The target is the N-terminal cyclin domain of human G1/S-specific cyclin-D3.

Target sequence: VLQSLLRLEERYVPRASYFQCVQREIKPHMRKMLAYWMLEVCEEQRCEEEVFPLAMNYLDRYLSCVPTRKAQLQLLGAVCMLLASKLRETTPLTIEKLCIYTDHAVSPRQLRDWEVLVLGKLKWDL

Starting nanobody, numbered sequentially along the chain: DVQLVESGGGLVQPGGSLRLSCAASGRTDIIDAMGWFRQAPGKEREFIGAISWYIYYIYYALSEKGRFTISRDNSKNTLYLQMNSLRPEDTAVYYCAAGDRMSVDPSDYDYWGQGTLVTVSS

Modelled complex:
């Protein structure tokens, strides 16, 4: 029982662990930079306070399971904010606004496709 | 190795504008961030702003927000600095820097250009 609880805590808190085992390209400073960008978007769009931490939770859970290329990191961050915003806000972030915040490095098609993909991965642990 | 070449400096009157360019070549695959710094005569090197290359995110020194704009052209591996409403105190050598992360600290950047002189004077 105690060992099971310790392993569950590790799964929900282990930011550093995926940098050494699951992820080949994603480094801690890249996560920090993505977090700054996500926070700036949430503040500028006046998202509910819980949107940013929930999006970060989704990001970390995904990165703990799925090897991700650094070129896709901003797309992932945008999707995590989209999902968190849809869950917690009356007027959620839109795909169009998120694309603008990436300077169109992320397309609406990519956001729609990855929304389904990421939601699928997260539903196993929600 | 990475080579950085700044261009676009010159003499401009107060109130004028200049656009600086920094072309990166060589092993540009190892560049994850680029930034602009400047050094006025007799002063320390001052951070202007930086951009993350794998995330579209630009961070400016607070004092320069609004007059200076950083942008990039990924197809040319080129960083730009658009400077508007120039003042005599903007006279400096402007440097481009590159490294594996954004930082306000010049020592965190591994690669530097030779600089381009901007003189703002009537």
């Amino acid at each position: 029982v105690l060992q099971s609880l310790l392993r569950l805590e590790e799964r929900y808190v282990p930011r550093a662990s995926y940098f050494q085992c699951v992820q080949r390209e994603i480094k801690p400073h890249m996560r920090k930079m993505l977090a700054y960008w996500m926070l700036e978007v949430c503040e500028e769009q006046r998202c509910e306070e819980e949107v940013f931490p929930l999006a970060m939770n989704y990001l970390d859970r995904y990165l703990s399971c799925v090897p991700t290329r650094k070129a896709q990191l901003q797309l992932l961050g945008a999707v995590c904010m989209l999902l968190a915003s849809k869950l917690r806000e009356t007027t959620p972030l839109t795909i169009e606004k998120l694309c603008i915040y990436t300077d169109h490095a992320v397309s609406p098609r990519q956001l729609r496709d990855w929304e389904v993909l990421v939601l699928g991965k997260l539903k196993w642990d929600l | 190795d990475v080579q950085l070449v700044e261009s676009g400096g010159g003499l401009v009157q107060p109130g004028g504008s200049l656009r600086l360019s920094c072309a990166a070549s060589g092993r540009t695959d190892i560049i994850d961030a680029m930034g602009w710094f400047r050094q006025a005569p007799g002063k320390e090197r001052e951070f202007i702003g930086a951009i993350s290359w794998y995330i579209y995110y630009i961070y400016y020194a607070l004092s320069e927000k609004g007059r200076f704009t950083i942008s990039r052209d990924n197809s040319k591996n080129t960083l730009y600095l658009q400077m508007n409403s120039l003042r005599p105190e903007d006279t400096a050598v402007y440097y481009c820097a590159a490294g594996d992360r954004m930082s306000v600290d010049p020592s965190d950047y591994d690669y530097w250009g030779q600089g381009t002189l901007v003189t703002v004077s009537s």

All structures and binding effects here are computed rather than measured, and they may be mistaken.

Round 1 makes three substitutions in the binder: Asp32Val in CDR1, Tyr57Met in CDR2 and Met102Phe in CDR3. Computed binding drops sharply. In the starting design, Asp32 forms a salt bridge with target Lys70, Tyr57 lies across the target's helical Met33, Tyr36, Trp37 and Glu40, and Met102 also meets Met33. The variant cannot be placed reliably, so its contacts are unknown. Losing both a charge pair and a broad aromatic surface is a plausible cause, but no single substitution can be blamed.

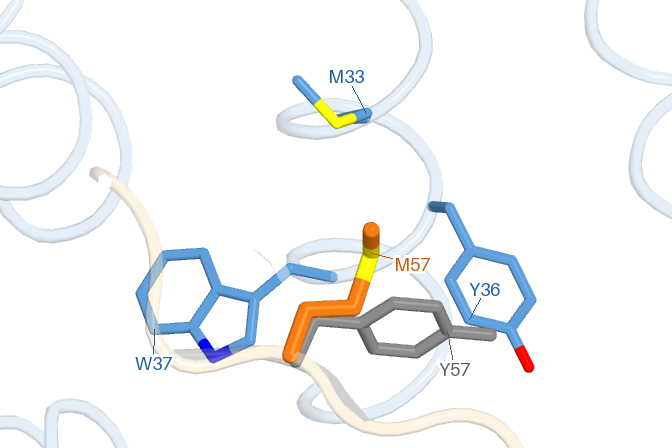
Tyr57Met near target Met33, Tyr36 and Trp37, with the old binder overlaid on the new pose, the old side chain gray, the new one orange and target residues blue. Each close-up shows one of several predicted models, with close polar atoms joined by dashes; the discussion ignores those that don't recur across predictions.

Round 2 tries Arg101Tyr in CDR3, which is predicted to be harmless but no help. Arginine and tyrosine both rest against target His29, suggesting that this contact does not need a positive charge. Elsewhere, binder Asp29 and Asp32 add contacts with target Lys70, and Tyr54 reaches target Leu73, without any net benefit. The starting design remains the running best.

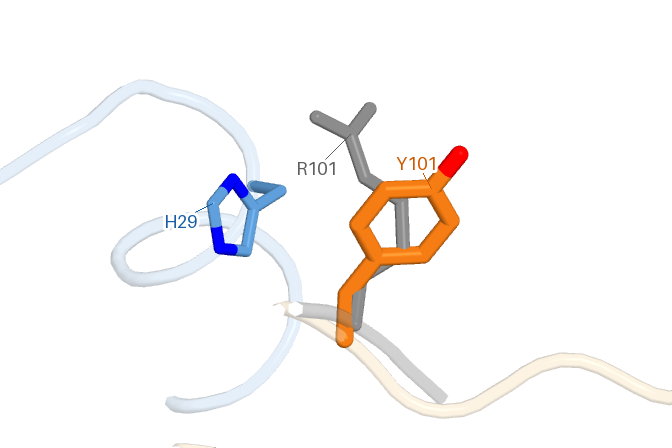
Arg101Tyr beside target His29.

Round 3 introduces Asp32Asn in CDR1, and it is predicted to stabilize the complex. The salt bridge to target Lys70 becomes a hydrogen bond from a neutral amide of similar size. Binder Asp29 gains a backbone hydrogen bond to that lysine, Tyr54 meets target Leu73, and Asp100 adds a hydrogen bond to target His29. The lysine apparently does not need a charged partner here, and the amide may suit the surrounding loops better. This design becomes the running best.

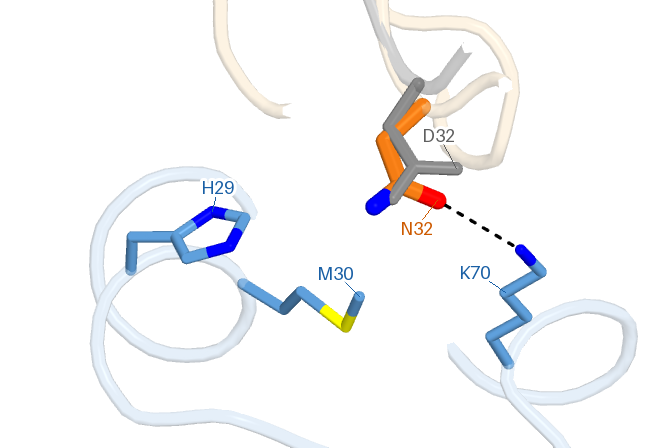
Asp32Asn with target His29, Met30 and Lys70.

Round 4 combines Ile30Tyr in CDR1 with Ser52Phe and Tyr54Met in CDR2. The result is about level by the score and is not kept. Where Ser52 only grazed target Met33, phenylalanine covers His29, Met30 and Met33. However, Met54 keeps only Lys70 from the tyrosine's target patch of Met30, Lys70 and Leu73, and position 30 loses its faint touch on Lys70. Binder Arg72 gains a salt bridge to target Asp103, while Tyr56 loses its backbone hydrogen bond to target Gln74 and Met102 leaves target Met33. The gains and losses may cancel.

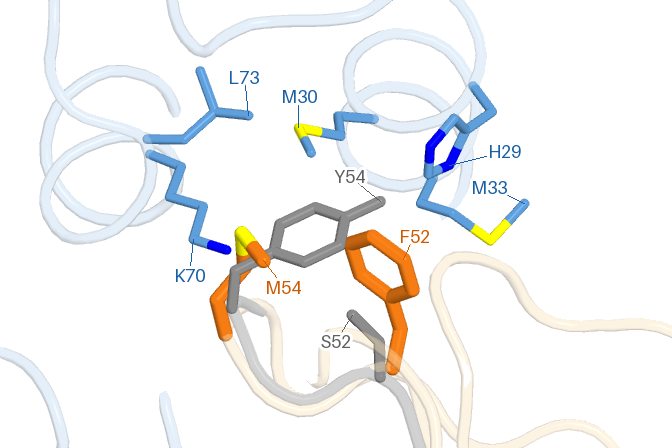
Tyr54Met and Ser52Phe among target His29, Met30, Met33, Lys70 and Leu73.

Round 5 repeats Arg101Tyr, now alongside Asn32. Computed binding is essentially unchanged. The tyrosine only brushes target His29, where arginine sat against it, so close contact at this spot seems to contribute little. The running best keeps its arginine.

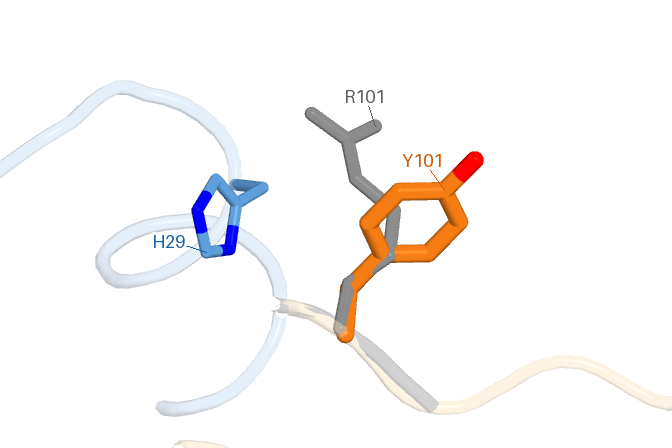
Arg101Tyr and the target's His29.

Round 6 changes all three loops with Ile31Glu, Tyr57Ile and Asp100Tyr, and the variant badly underperforms in silico. Beforehand, Ile31 skims target Lys70, Tyr57 lies against target Met33 and Trp37 while hydrogen bonding to Glu40, and Asp100 hydrogen bonds to target His29. Afterward, no trustworthy binding arrangement emerges. Isoleucine offers neither tyrosine's flat ring nor its hydroxyl. As round 1 also removes Tyr57, that residue looks important, though neither round isolates it.

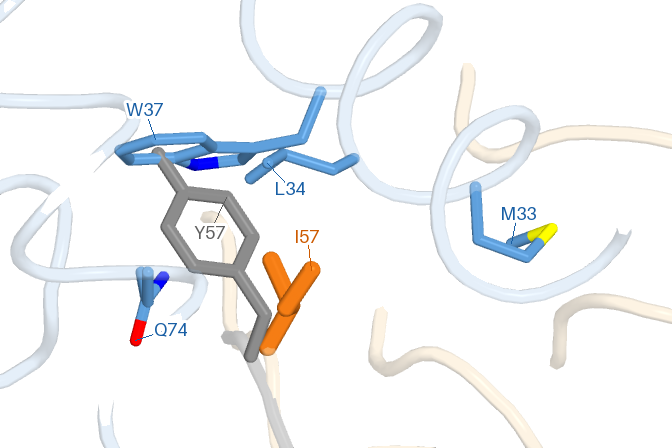
Tyr57Ile near target Met33, Leu34, Trp37 and Gln74, with the old binder superimposed on the new pose.

Round 7 brings together Asp29Ser and Asn32Asp in CDR1 and Ser52Ile in CDR2. It roughly ties the running best in silico and is set aside. Ser29 preserves the backbone hydrogen bond to target Lys70, Asp32 restores the salt bridge, and Ile52 makes fuller contact with target Met33. Meanwhile, binder Ile55 loses target Trp37, Tyr57 loses its packing against target Glu40, and Asp100 loses a hydrogen bond to target His29. Better hydrophobic contact at 52 may be offsetting the return to the less favored aspartate at 32.

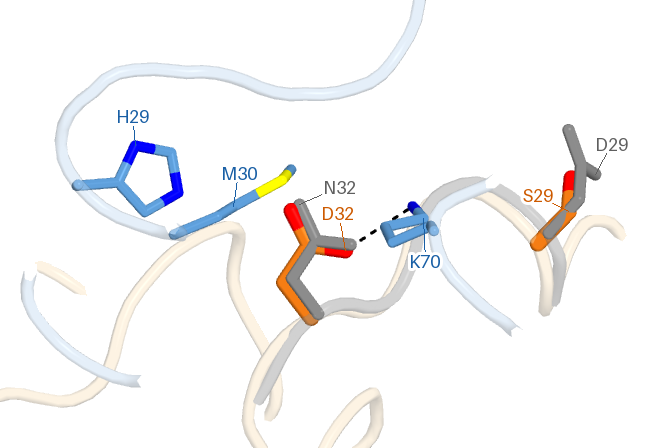
Asn32Asp and Asp29Ser with target His29, Met30 and Lys70.

Round 8 tests Arg101His, which is slightly inferior by the score. Histidine sits against target His29 just as arginine does, and the contacts do not explain the small decline.

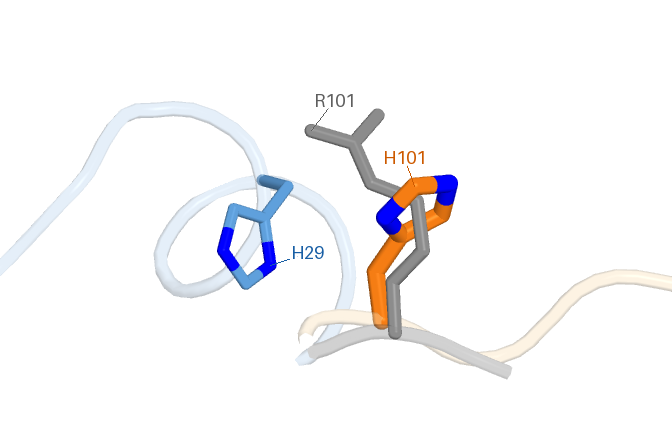
Arg101His next to target His29.

Round 9 makes Tyr56Asn in CDR2, a substitution predicted to destabilize the complex. Both residues form a backbone hydrogen bond to target Gln74. The tyrosine ring also lies against target Thr102 and Asp103, whereas asparagine hydrogen bonds to Asp103 and the backbone of Thr102. Next door, binder Tyr57 loses contact with target Trp37. New hydrogen bonds must compete with water, and these probably fail to repay the lost aromatic packing.

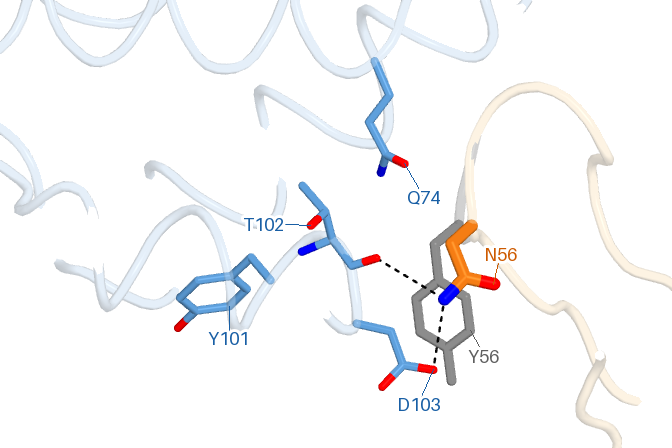
Tyr56Asn with the target's Gln74, Tyr101, Thr102 and Asp103.

Round 10 tries Ser52Leu in CDR2, and computed binding goes up. The small, polar serine hardly reaches target Met33, while leucine nestles against it. Binder Asn32 also gains contact with target Met30, although Met102 lets go of target Met33. Covering a greasy methionine with a hydrophobic side chain is the likely benefit. Phenylalanine and isoleucine reach it too, but their companion substitutions may have hidden any gain. Leu52 joins Asn32 in the running best.

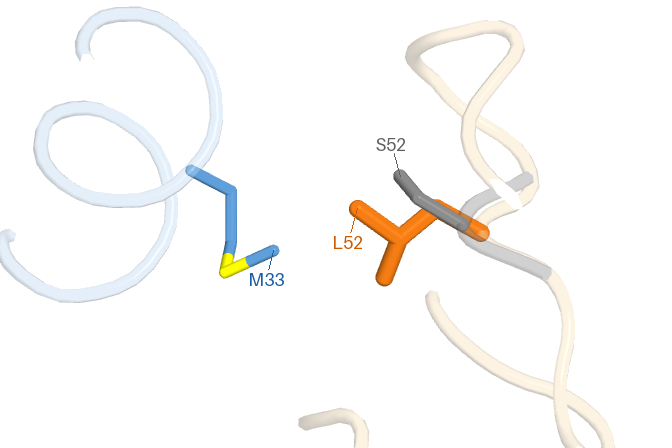
Ser52Leu beside target Met33.

Round 11 takes Asp29Ser on its own. It is predicted to be harmless, with no gain to carry forward. The hydrogen bond to target Lys70 survives, as one might expect of a backbone interaction. Binder Asn32 slips away from target Met30 at no evident cost.

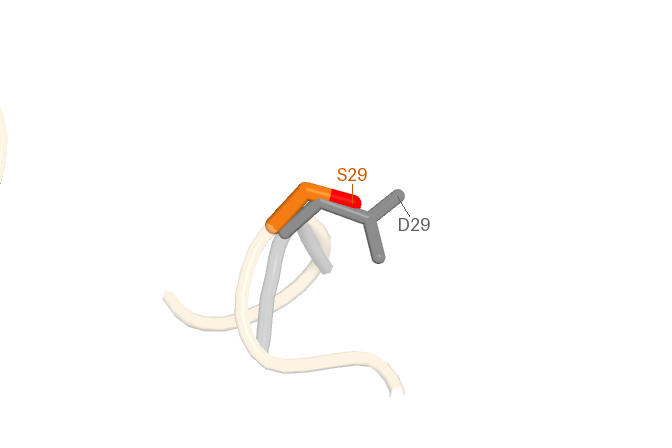
Asp29Ser, with no target residue near enough to be drawn.

Round 12 substitutes Asn32Thr, which is predicted to be very harmful. Asparagine hydrogen bonds to target Lys70 and touches Met30, but threonine merely leans on the lysine. The effects extend to CDR3: Asp100 loses a salt bridge to target Lys27 and trades its hydrogen bond to target His29 for a backbone one, while Arg101 parts from that histidine. Threonine branches close to the backbone and has a shorter reach than asparagine or aspartate, so it may both miss the polar contact and unsettle the neighboring loop.

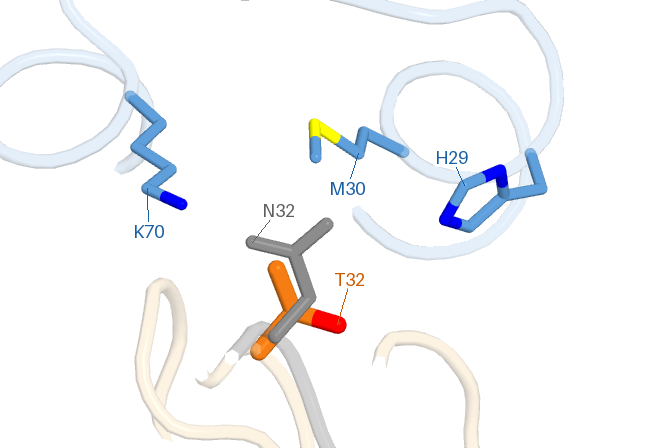
Asn32Thr among target His29, Met30 and Lys70.

Round 13 turns to Arg101Leu, and computed binding holds steady. Leucine takes over the contact with target His29, again suggesting that the charge is dispensable. Binder Asp100 switches to a backbone hydrogen bond with that histidine, and Asn32 loses touch with target Met30. The running best is unchanged.

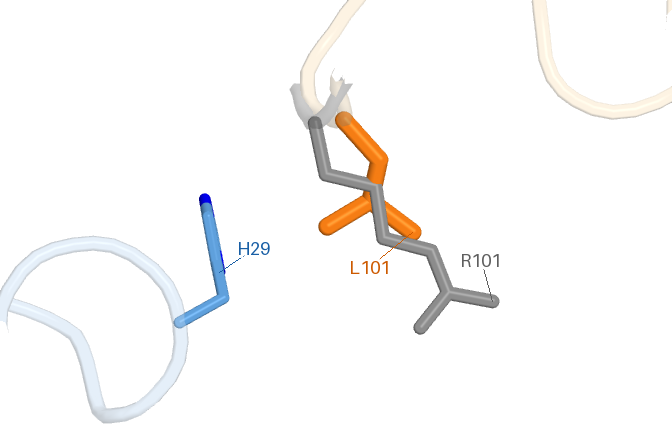
Arg101Leu alongside target His29.

Round 14 combines Asp29Tyr, Asn32Asp and Leu52Asp. This design is inferior by the score. Tyr29 retains the backbone hydrogen bond to target Lys70, while Asp32 forms the salt bridge and touches target His29 instead of Met30. Asp52 still meets target Met33, but now puts a charge against a nonpolar side chain. Binder Tyr54 shifts from target Met30 and Leu73 to Ala71, Ile55 picks up target Leu73, and Asp100 loses its salt bridge to target Lys27. Replacing two favorable residues probably explains the decline, though their shares cannot be separated.

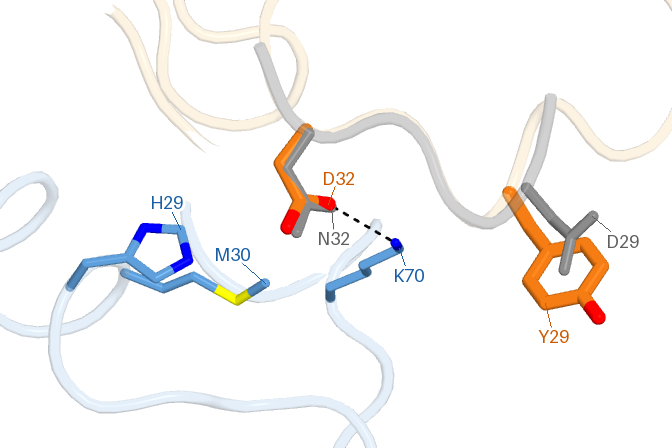
Asn32Asp and Asp29Tyr with target His29, Met30 and Lys70.

Round 15 makes Ala33Val in CDR1, Ile58Lys in CDR2 and Arg101Tyr in CDR3. The trio slightly outperforms the running best in silico and is kept. Binder positions 33 and 58 have no consistent contact with the target before or after, and Tyr101 replaces arginine against target His29. Asn32 loses contact with target Met30, and Asp100 loses a hydrogen bond to target His29. These contacts do not account for the gain, and no one substitution can be credited.

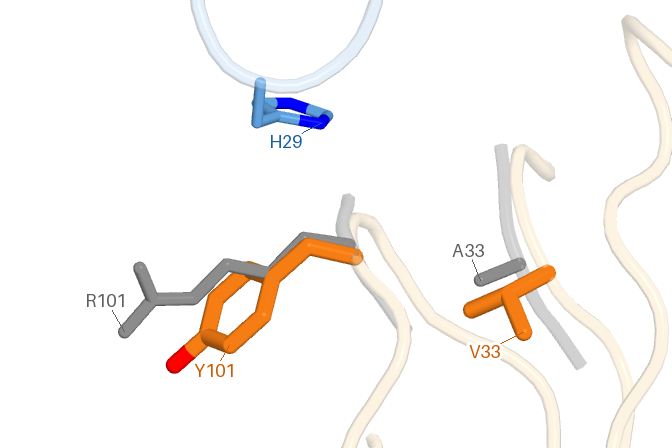
Arg101Tyr and Ala33Val, shown with target His29.

The best design overall comes from round 15 and carries Asp32Asn, Ala33Val, Ser52Leu, Ile58Lys and Arg101Tyr. It is far superior to the start by the score, and its interface is predicted with moderate confidence.

Final sequence: DVQLVESGGGLVQPGGSLRLSCAASGRTDIINVMGWFRQAPGKEREFIGAILWYIYYKYYALSEKGRFTISRDNSKNTLYLQMNSLRPEDTAVYYCAAGDYMSVDPSDYDYWGQGTLVTVSS

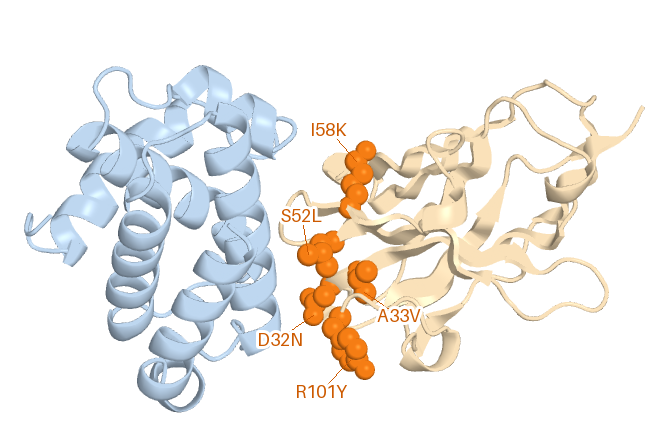
The whole final complex, with the target pale blue, the binder pale orange and side chains that differ from the start as orange spheres.

Against this target, the predictions favor a hydrophobic, aromatic CDR2 spread over the helical surface. Binder Leu52, Ile55 and Tyr57 gather around target Met33, with Tyr57 extending to target Tyr36, Trp37 and Glu40. Tyr54 covers target Met30, Lys70 and Leu73. Tyr56 makes a backbone hydrogen bond to target Gln74 and lays its ring against Thr102 and Asp103.

The favored polar contacts are a neutral amide at binder position 32, facing target Lys70, and probably an acid at 100, facing target Lys27, although Asp100 is never changed alone. There is more freedom at binder position 29, where the contact is a backbone bond, and at 101, where arginine, tyrosine and leucine fare alike and histidine only slightly worse. The predictions argue against threonine at 32 and against trading the ring at 56 for a small polar group. More tentatively, because the evidence comes from combined substitutions, they also discourage a negative charge at 52 and the removal of Tyr57.